# Shaping an antibody against an Lrp/AsnC family regulator

A proline sits in a loop at the middle of this site, flanked by helices bearing glutamates and arginines. The target is an Lrp/AsnC family transcriptional regulator from the TACK group of archaea, possibly a single domain of it. Every structure and binding effect here is a model's prediction, not an experimental finding.

Target sequence: MNSAYVLLTTNLGTEEEVMEELRSIPDVKEIFAVYGSYDIIAIINSETTQQIKELILTRLRRINNVKSTLTMHVVDKVSAAN

Starting antibody Fv: VH: QVQLQQSDAELVKPGASVKISCKASGYDLIGHAIHWVKQKPEQGLEWIGYIFMYSSTKKYNEKFKGKATLTADKSSSTAYMQLNSLTSEDSAVYFCKMAAKHYWGQGTTLTVSS VL: DIVMTQSQKFMSTSLGNRVSVTCKASQNVQRFLAWFQQKPGQSPKTLIYSARRRQSGVPDRFTGSGSGTDFTLTINNVQSEDLAEYFCQQSYQHPLTFGGGTKLEIK

Computed backbone of the complex, before any changes:
């Protein structure tokens, strides 16, 4: 299983609309509204990194009110001790 | 509004199987989850499950596991639902629905009759 | 499973009136609640998503309110074309579940 963090910027006041459309995409596991240079972080899981790249290009970037995306592919993940 | 196009009404005998299709004219479904919903007049609406056309990821309502099988044909951008071992309880109108944009199919009436 | 309850199965009103259709979730669904309209012989049509957001092309006289467990669809200035059944549906968790519906009659 491969993962990426996708940072999105949106048109002003449209964050909830974009988050709702992201929620409709099954490979999008988590969605965060954030403060800062970006408005939304989406976590995507798929079988391959190529599938993640294609999903971002063909689906996420075409969401109305998405201005830009920045993709950070996960290289390694470690869980903190419980 | 875009209307999803479903296959025609079916009249079938108990024990048979049926396969219902769902496609959008001029709109690519590949990046979208296609949901299936059952409607009987006195029982309302029941969610059957979805298929994400891109990855073929599926989720079923536990009630419909073994009854329904969701598949997709990416080359024709068509989603399918197969219903197996039909009984009179399966007589209903079945809708497909695109999760995003909330487009609905016109419905496919299934009648299971001896 | 999250049970969605629409306690009024039938409602009757006159043109121009305001009506409110209620929906109660058996547990907190946050704002992940949609309202659908189904006219006789037709497929459902989405009116409201995310509890309060009106779908494109839906008249302003339809409004949604509530969060958590208690939700309301309000139809102001009821028109003859509003003769339909209205369903709520939660999308907070699987399985997605629908309310039993409220049939609106117009005198």
């Amino acid at each position: 299983m491969n993962s990426a963090y996708v940072l999105l910027t949106t048109n002003l006041g449209t964050e909830e609309e974009v988050m709702e459309e992201l929620r409709s995409i099954p490979d999008v596991k988590e969605i965060f509204a954030v403060y800062g240079s970006y408005d939304i972080i989406a976590i995507i899981n798929s079988e391959t990194t190529q599938q993640i790249k294609e999903l971002i290009l063909t689906r996420l970037r075409r969401i109305n009110n998405v201005k830009s995306t920045l993709t950070m592919h996960v290289v390694d993940k470690v869980s903190a001790a419980n | 509004q875009v209307q999803l196009q479903q296959s025609d009404a079916e009249l079938v005998k108990p024990g048979a199987s049926v396969k219902i299709s769902c496609k959008a004219s001029g709109y690519d479904l590949i990046g979208h989850a296609i949901h299936w919903v059952k409607q009987k007049p006195e029982q309302g609406l029941e969610w059957i499950g979805y298929i994400f056309m891109y990855s073929s990821t599926k989720k079923y309502n536990e009630k419909f596991k073994g009854k329904a099988t969701l598949t997709a044909d990416k080359s024709s951008s068509t989603a399918y639902m197969q219903l197996n071992s039909l009984t009179s309880e399966d007589s209903a109108v079945y809708f497909c629905k695109m999760a995003a944009k909330h487009y609905w199919g016109q419905g496919t009436t299934l009648t299971v009759s001896s | 499973d999250i049970v969605m309850t629409q306690s009024q199965k039938f409602m009757s009103t006159s043109l121009g009136n305001r009506v409110s259709v209620t929906c109660k979730a058996s547990q907190n669904v946050q704002r992940f609640l949609a309202w659908f309209q189904q006219k006789p012989g037709q497929s459902p049509k989405t009116l409201i998503y995310s509890a309060r957001r009106r779908q494109s092309g839906v008249p302003d006289r339809f409004t949604g309110s509530g969060s958590g467990t208690d939700f309301t669809l309000t139809i102001n200035n009821v028109q003859s074309e509003d003769l339909a059944e209205y369903f709520c549906q939660q999308s907070y968790q699987h399985p997605l579940t629908f309310g039993g519906g409220t049939k609106l009659e117009i005198k």

HC and LC mark the antibody's heavy and light chains, each numbered sequentially. Initially, the heavy chain covers that proline, target Pro26, and reaches Gln51, Glu54 and Arg59, while the light chain meets target Glu16, Glu20 and Arg23. Each candidate is built from the reference, the best design so far, and compared with it.

## Alanine in place of LC Ser50, phenylalanine in place of LC Tyr92

LC Ser50 hydrogen-bonds to target Glu20, and LC Tyr92 grazes target Arg23. Does removing both hydroxyls leave predicted binding unchanged?

Yes, essentially, and the reference stays. Alanine rests against Glu20, phenylalanine still grazes Arg23, and LC Arg31 gains a salt bridge to target Glu16, which may offset the lost hydrogen bond.

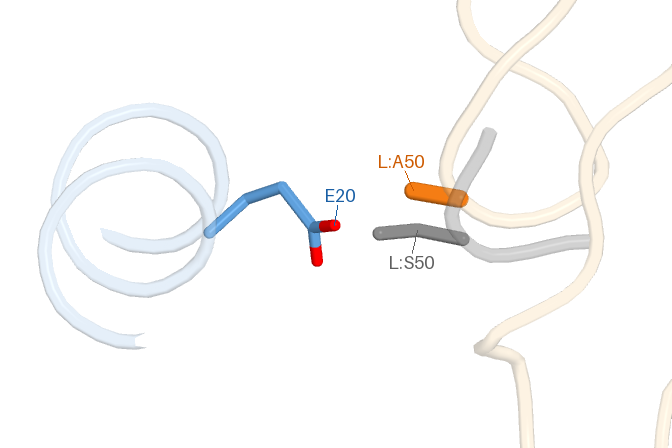
Alanine in place of LC Ser50 near Glu20, with the old side chain gray, the new one orange and target residues blue. Dashes in these pictures mark polar contacts in a single prediction; the text follows the consensus of the predictions, so the two can differ.

## Isoleucine in place of LC Phe32, asparagine in place of LC Ser50

LC Phe32 lies against target Arg23, and LC Ser50 bonds to target Glu20. What is your best estimate: does this pair strengthen, weaken or preserve binding?

It weakens it, by this estimate. Isoleucine still meets Arg23, asparagine only brushes the helix, and HC Ala100 loses target Glu21. A flat ring may suit arginine better, or asparagine may fit poorly; the pair cannot separate these explanations.

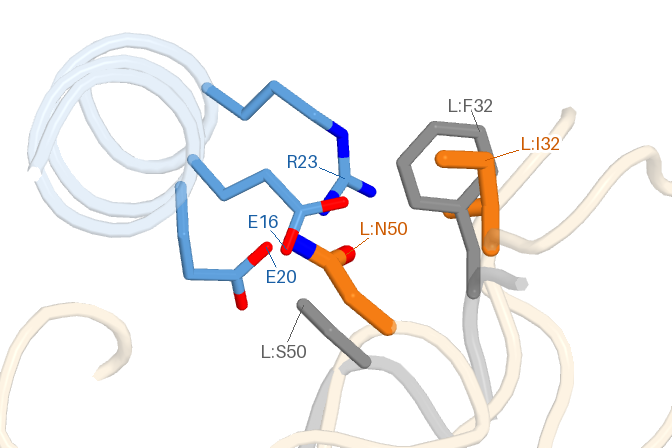
Isoleucine in place of LC Phe32 and asparagine in place of LC Ser50, with target Glu16, Glu20 and Arg23.

## Proline in place of HC Ala100

HC Ala100, in CDR-H3, touches target Glu21. Is proline expected to enhance or reduce affinity?

It is expected to reduce it greatly, and no reliable binding arrangement emerges. Proline restricts the backbone and removes its amide hydrogen, so the loop probably cannot take the shape it needs.

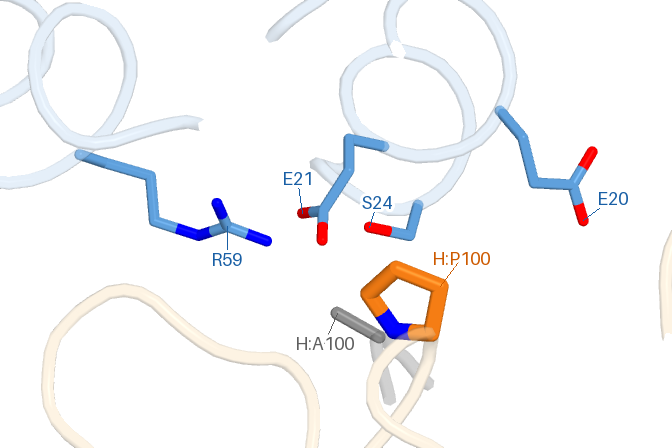
Proline in place of HC Ala100, with target Glu20, Glu21, Ser24 and Arg59.

## Tyrosine in place of HC Gly31

HC Gly31, in CDR-H1, makes a backbone hydrogen bond to target Arg59. Does predicted binding get worse or better with tyrosine?

Better, most likely, and this becomes the reference. The backbone bond survives, while the ring lies against target Thr58 and Arg59 and the hydroxyl bonds to Glu54. HC Tyr54 gives up its own bond to Glu54 but reaches target Leu55, and HC Ser55 bonds to target Asp27. Tyrosine appears to cover surface that glycine left unused.

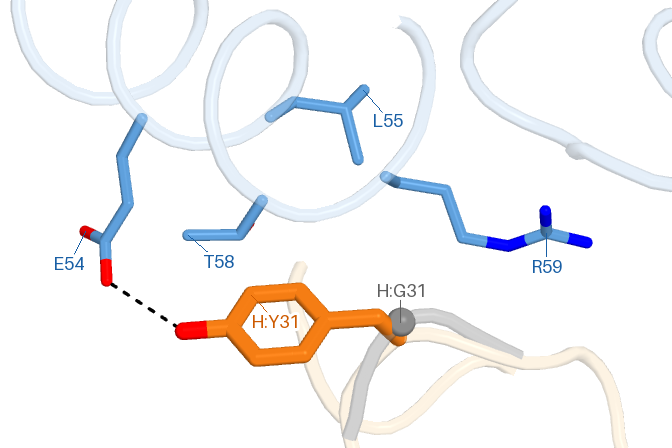
Tyrosine in place of HC Gly31, with target Glu54, Thr58 and Arg59.

## Leucine in place of HC Ser55

HC Ser55, in CDR-H2, now hydrogen-bonds to target Asp27. Is the leucine candidate predicted to be a poorer binder than the reference?

Yes, a poorer one. Leucine touches target Asp27 and Gln51 but cannot bond to the carboxylate. HC Tyr54 loses its bond to Gln51, and HC Tyr31 its side-chain contact with target Arg59, suggesting that the bulk displaces neighbors.

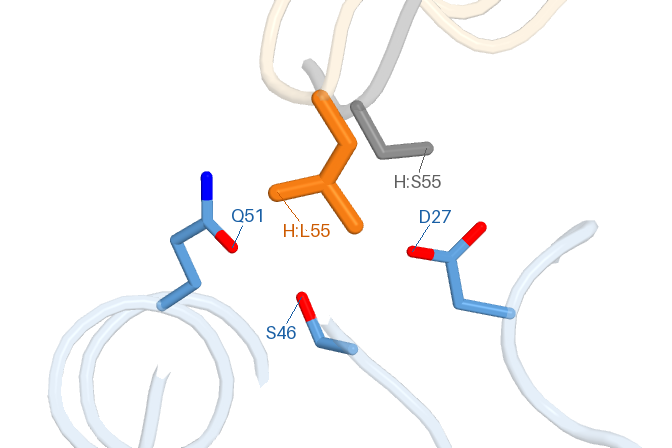
Leucine in place of HC Ser55, with target Asp27, Ser46 and Gln51.

## Glutamine in place of HC Tyr50

HC Tyr50 rests against target Pro26. Does glutamine leave computed binding unchanged?

Yes, roughly, so the reference stays. Glutamine scarcely reaches Pro26, and contacts with target Glu20 and Glu21 are lost elsewhere. New ones may compensate: HC Phe52 reaches target Leu55, HC Tyr54 bonds to Glu54, and LC Arg31 pairs with Glu16.

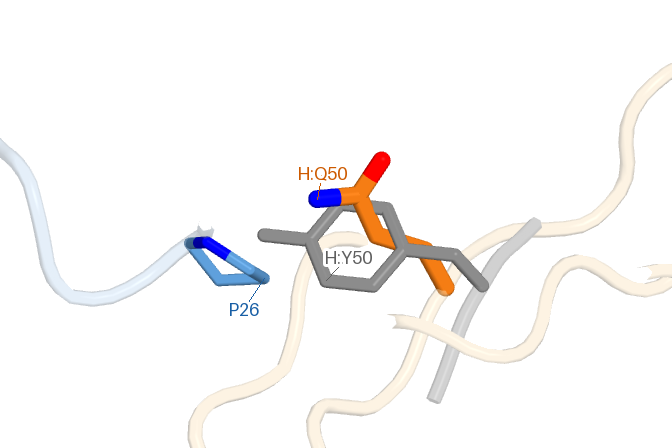
Glutamine in place of HC Tyr50, with target Pro26.

## Phenylalanine in place of HC Tyr54

HC Tyr54 lies against target Gln51, Glu54 and Leu55 and hydrogen-bonds to the Gln51 backbone. Would you estimate that phenylalanine strengthens, weakens or preserves binding?

It strengthens it, by this estimate, and becomes the reference. The ring keeps its neighbors without the hydrogen bond. Perhaps that bond never repaid the cost of stripping water from the hydroxyl.

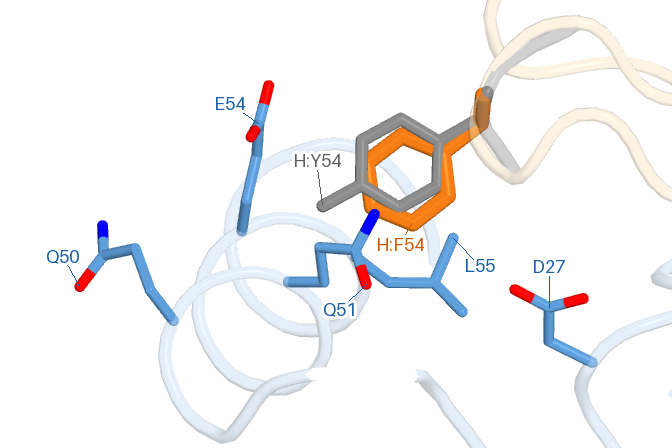
Phenylalanine in place of HC Tyr54, with target Gln51, Glu54 and Leu55.

## Tyrosine in place of both HC Ala33 and HC Phe52

HC Ala33 touches target Pro26, and HC Phe52 spans target Ile25, Pro26 and Asp27. Are these tyrosines expected to enhance or reduce affinity?

They are expected to reduce it sharply. HC Tyr33 now occupies Ile25 and Pro26, while HC Tyr52 moves to target Leu55 and Arg59 and bonds to Thr58. HC Tyr31 loses its hold on target Glu54. Crowding over the loop plausibly forces this rearrangement, though neither change is isolated.

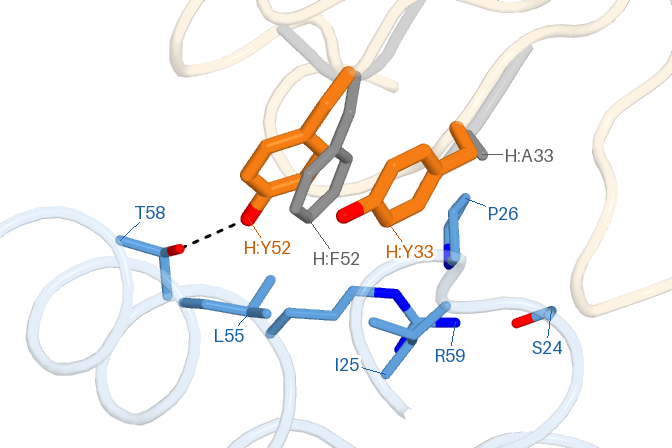
Tyrosine in place of HC Ala33 and HC Phe52, with the old binder laid onto the new pose near target Ile25, Pro26, Leu55, Thr58 and Arg59.

## Methionine in place of HC Phe52

HC Phe52 covers the target loop from Ile25 to Asp27. Does predicted binding get worse or better with methionine?

Worse, most likely. Methionine retains only Pro26. Although hydrophobic, its narrow, flexible chain seems unable to replace a broad ring.

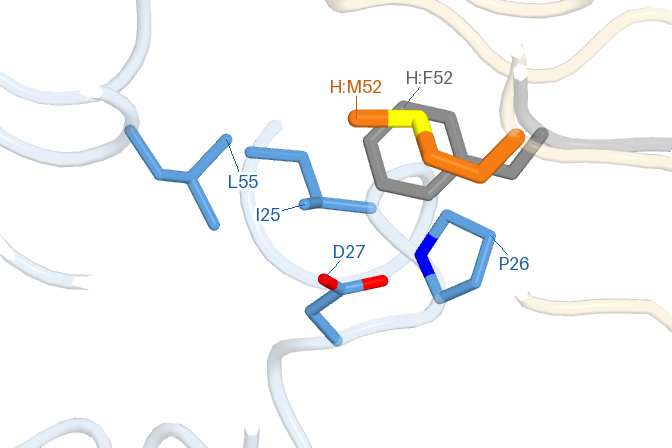
Methionine in place of HC Phe52, with target Ile25, Pro26 and Asp27.

## Tyrosine in place of HC His32, isoleucine in place of HC Ala33

HC His32 touches and hydrogen-bonds to target Arg59, and HC Ala33 meets target Pro26. Is this candidate a poorer predicted binder than the reference?

Yes, far poorer. Tyrosine meets Arg59 without the bond, isoleucine contacts target Ser24 and Pro26, and HC Phe52 loses target Asp27. This is another setback involving bulk at HC position 33, which hints at limited room, but either change could contribute.

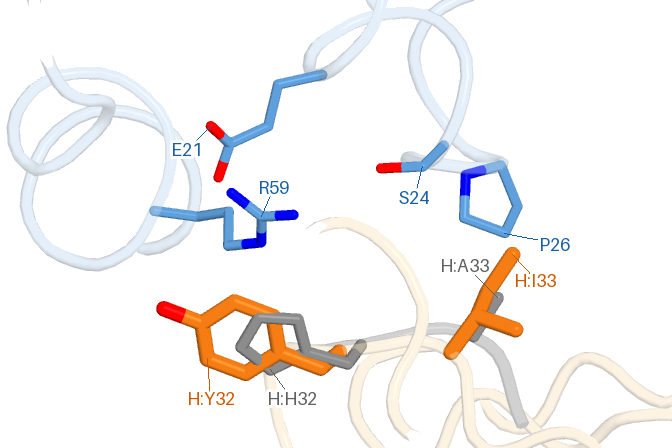
Tyrosine in place of HC His32 and isoleucine in place of HC Ala33, with target Ser24, Pro26 and Arg59.

## Aspartate in place of HC Tyr31, glycine in place of LC Ser50

HC Tyr31 engages target Glu54, Thr58 and Arg59, while LC Ser50 bonds to target Glu20. Does this pair leave modelled binding unchanged?

No, it goes down, and the reference stays. Aspartate keeps the backbone bond and contact with Arg59 but loses Glu54 and Thr58, and glycine makes no lasting contact. Given tyrosine's earlier benefit, its removal is a likely cause, though glycine may share responsibility.

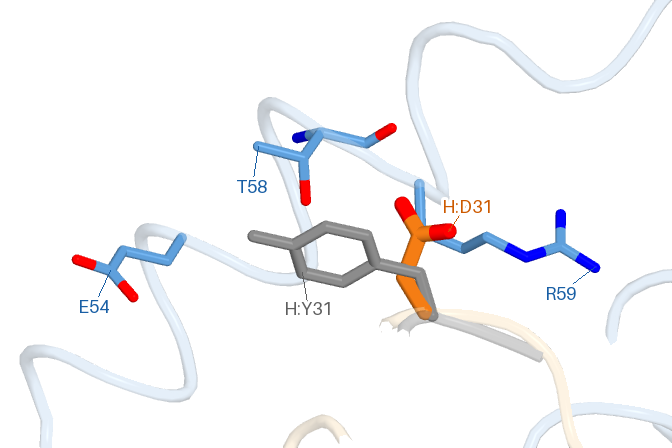
Aspartate in place of HC Tyr31, with target Glu54, Thr58 and Arg59.

## Tyrosine in place of HC Phe54, leucine in place of LC Arg31

HC Phe54 lies against target Gln51, Glu54 and Leu55, and LC Arg31 skims target Glu16. By your estimate, does this pair strengthen, weaken or preserve binding?

It weakens it greatly, by this estimate. Tyrosine adds hydrogen bonds to Glu54 and the Gln51 backbone, and leucine still skims Glu16, so the contacts do not explain the drop. Restoring the hydroxyl reverses an earlier gain, and removing a positive charge near an acidic helix may add to the cost.

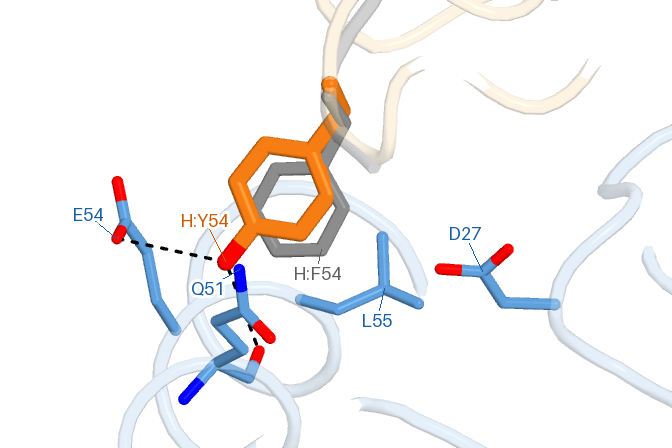
Tyrosine in place of HC Phe54, with target Gln51, Glu54 and Leu55.

## Phenylalanine in place of LC Tyr49

LC Tyr49, a framework residue, rests against target Glu20. Is phenylalanine expected to enhance or reduce affinity?

Neither is expected, and the reference stays. The ring keeps the same contact, so the hydroxyl appears dispensable.

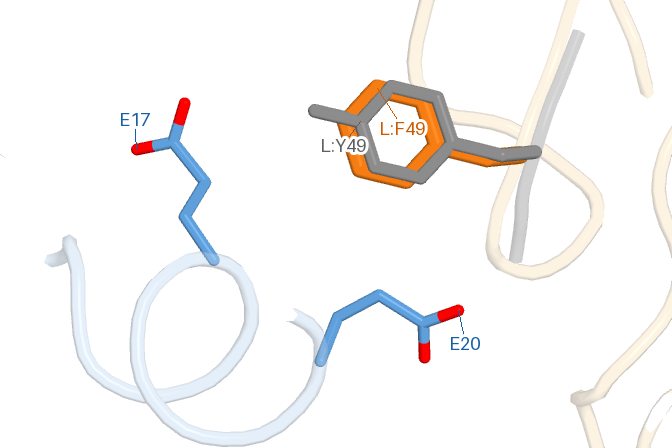
Phenylalanine in place of LC Tyr49, with target Glu17 and Glu20.

## Tyrosine in place of HC His32, glycine in place of HC Ala100

HC His32 bonds to target Arg59, and HC Ala100 touches target Glu21. Does predicted binding get worse or better with this pair?

Better, most likely, and both changes enter the reference. Tyrosine lies against Arg59 without a hydrogen bond, while glycine only brushes target Glu21, Ser24 and Arg59. Glycine may free the loop or make room for the ring, but neither change earns separate credit. Tyrosine's tolerance here does point toward isoleucine as the trouble in its earlier pairing.

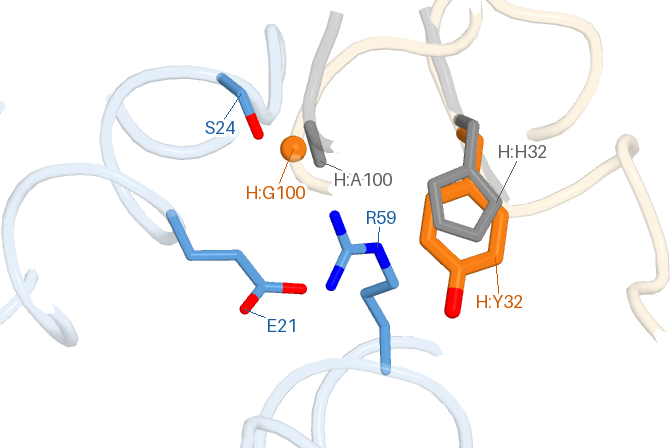
Tyrosine in place of HC His32 and glycine in place of HC Ala100, with target Glu21, Ser24 and Arg59.

## Methionine in place of HC Phe52, in the updated reference

HC Phe52 still spans target Ile25, Pro26 and Asp27. Is the methionine candidate predicted to bind more poorly than this reference?

Yes, more poorly. Again only Pro26 remains in contact, reinforcing the inference that the ring's breadth matters.

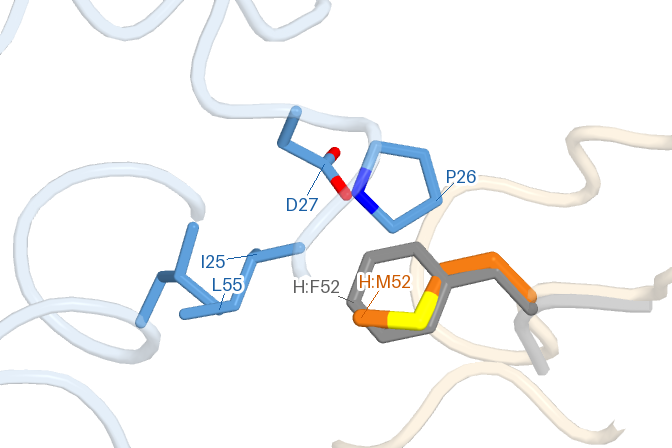
Methionine in place of HC Phe52, with target Ile25, Pro26 and Asp27.

## Threonine in place of HC Ser55

HC Ser55 hydrogen-bonds to target Asp27. Does threonine leave predicted binding unchanged?

No, it goes down, and serine stays. The bond survives, but HC Phe52 loses target Ile25 and Asp27. As with leucine, extra bulk seems to disturb neighbors, even when it is only a methyl group.

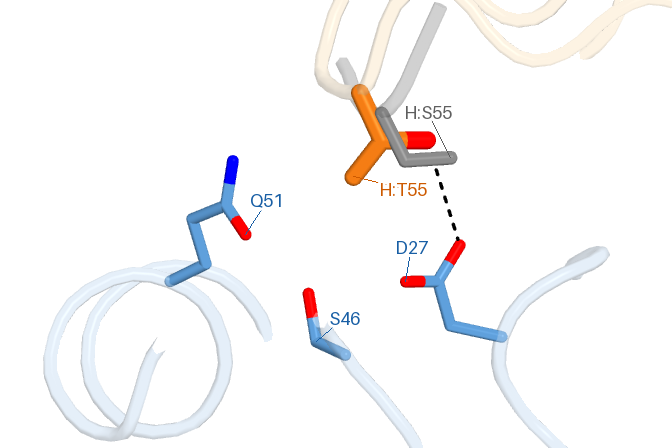
Threonine in place of HC Ser55, with target Asp27, Ser46 and Gln51.

## What this target asks of a binder

The best design carries HC Tyr31, Tyr32, Phe54 and Gly100 with an unchanged light chain. It is predicted to bind far better than the start, with a confidently modelled interface.

Final sequences: VH: QVQLQQSDAELVKPGASVKISCKASGYDLIYYAIHWVKQKPEQGLEWIGYIFMFSSTKKYNEKFKGKATLTADKSSSTAYMQLNSLTSEDSAVYFCKMAGKHYWGQGTTLTVSS VL: DIVMTQSQKFMSTSLGNRVSVTCKASQNVQRFLAWFQQKPGQSPKTLIYSARRRQSGVPDRFTGSGSGTDFTLTINNVQSEDLAEYFCQQSYQHPLTFGGGTKLEIK

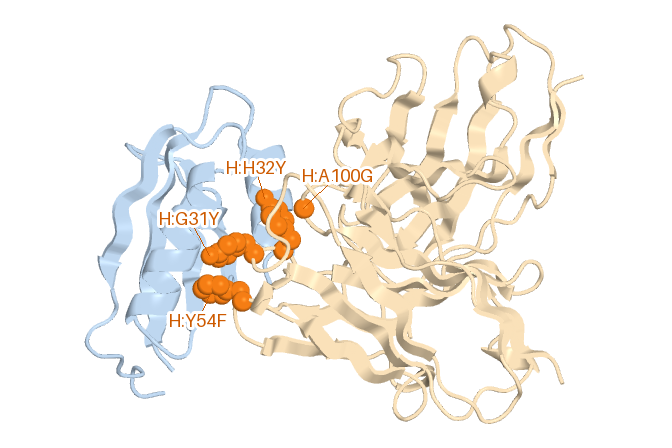
The final complex, with the target pale blue, the binder pale orange and side chains that differ from the start as orange spheres.

The predictions favor heavy-chain rings over the target's loop and neighboring helix: Phe52 across target Ile25 to Asp27, Phe54 against target Gln51, Glu54 and Leu55, and Tyr31 covering target Thr58 while bonding to Glu54. HC Tyr32, against target Arg59, is favored together with HC Gly100. Small residues suit the positions beside the rings, with HC Ala33 at target Pro26 and HC Ser55 bonding to Asp27.

The acidic helix is met by positive charge in the final model: LC Arg52 and Arg53 pair with target Glu16, LC Arg31 with Glu20, and HC Lys101 with Glu21, though none is tested alone. LC Phe32 and Ser91 hold target Arg23. HC position 50 and LC positions 49 and 92 appear more forgiving.

The predictions argue against proline at HC position 100, methionine at HC 52, a ring hydroxyl at HC 54, and added bulk at HC 55 and probably HC 33. They favor well-fitted rings with room around them over extra hydrogen bonds alone.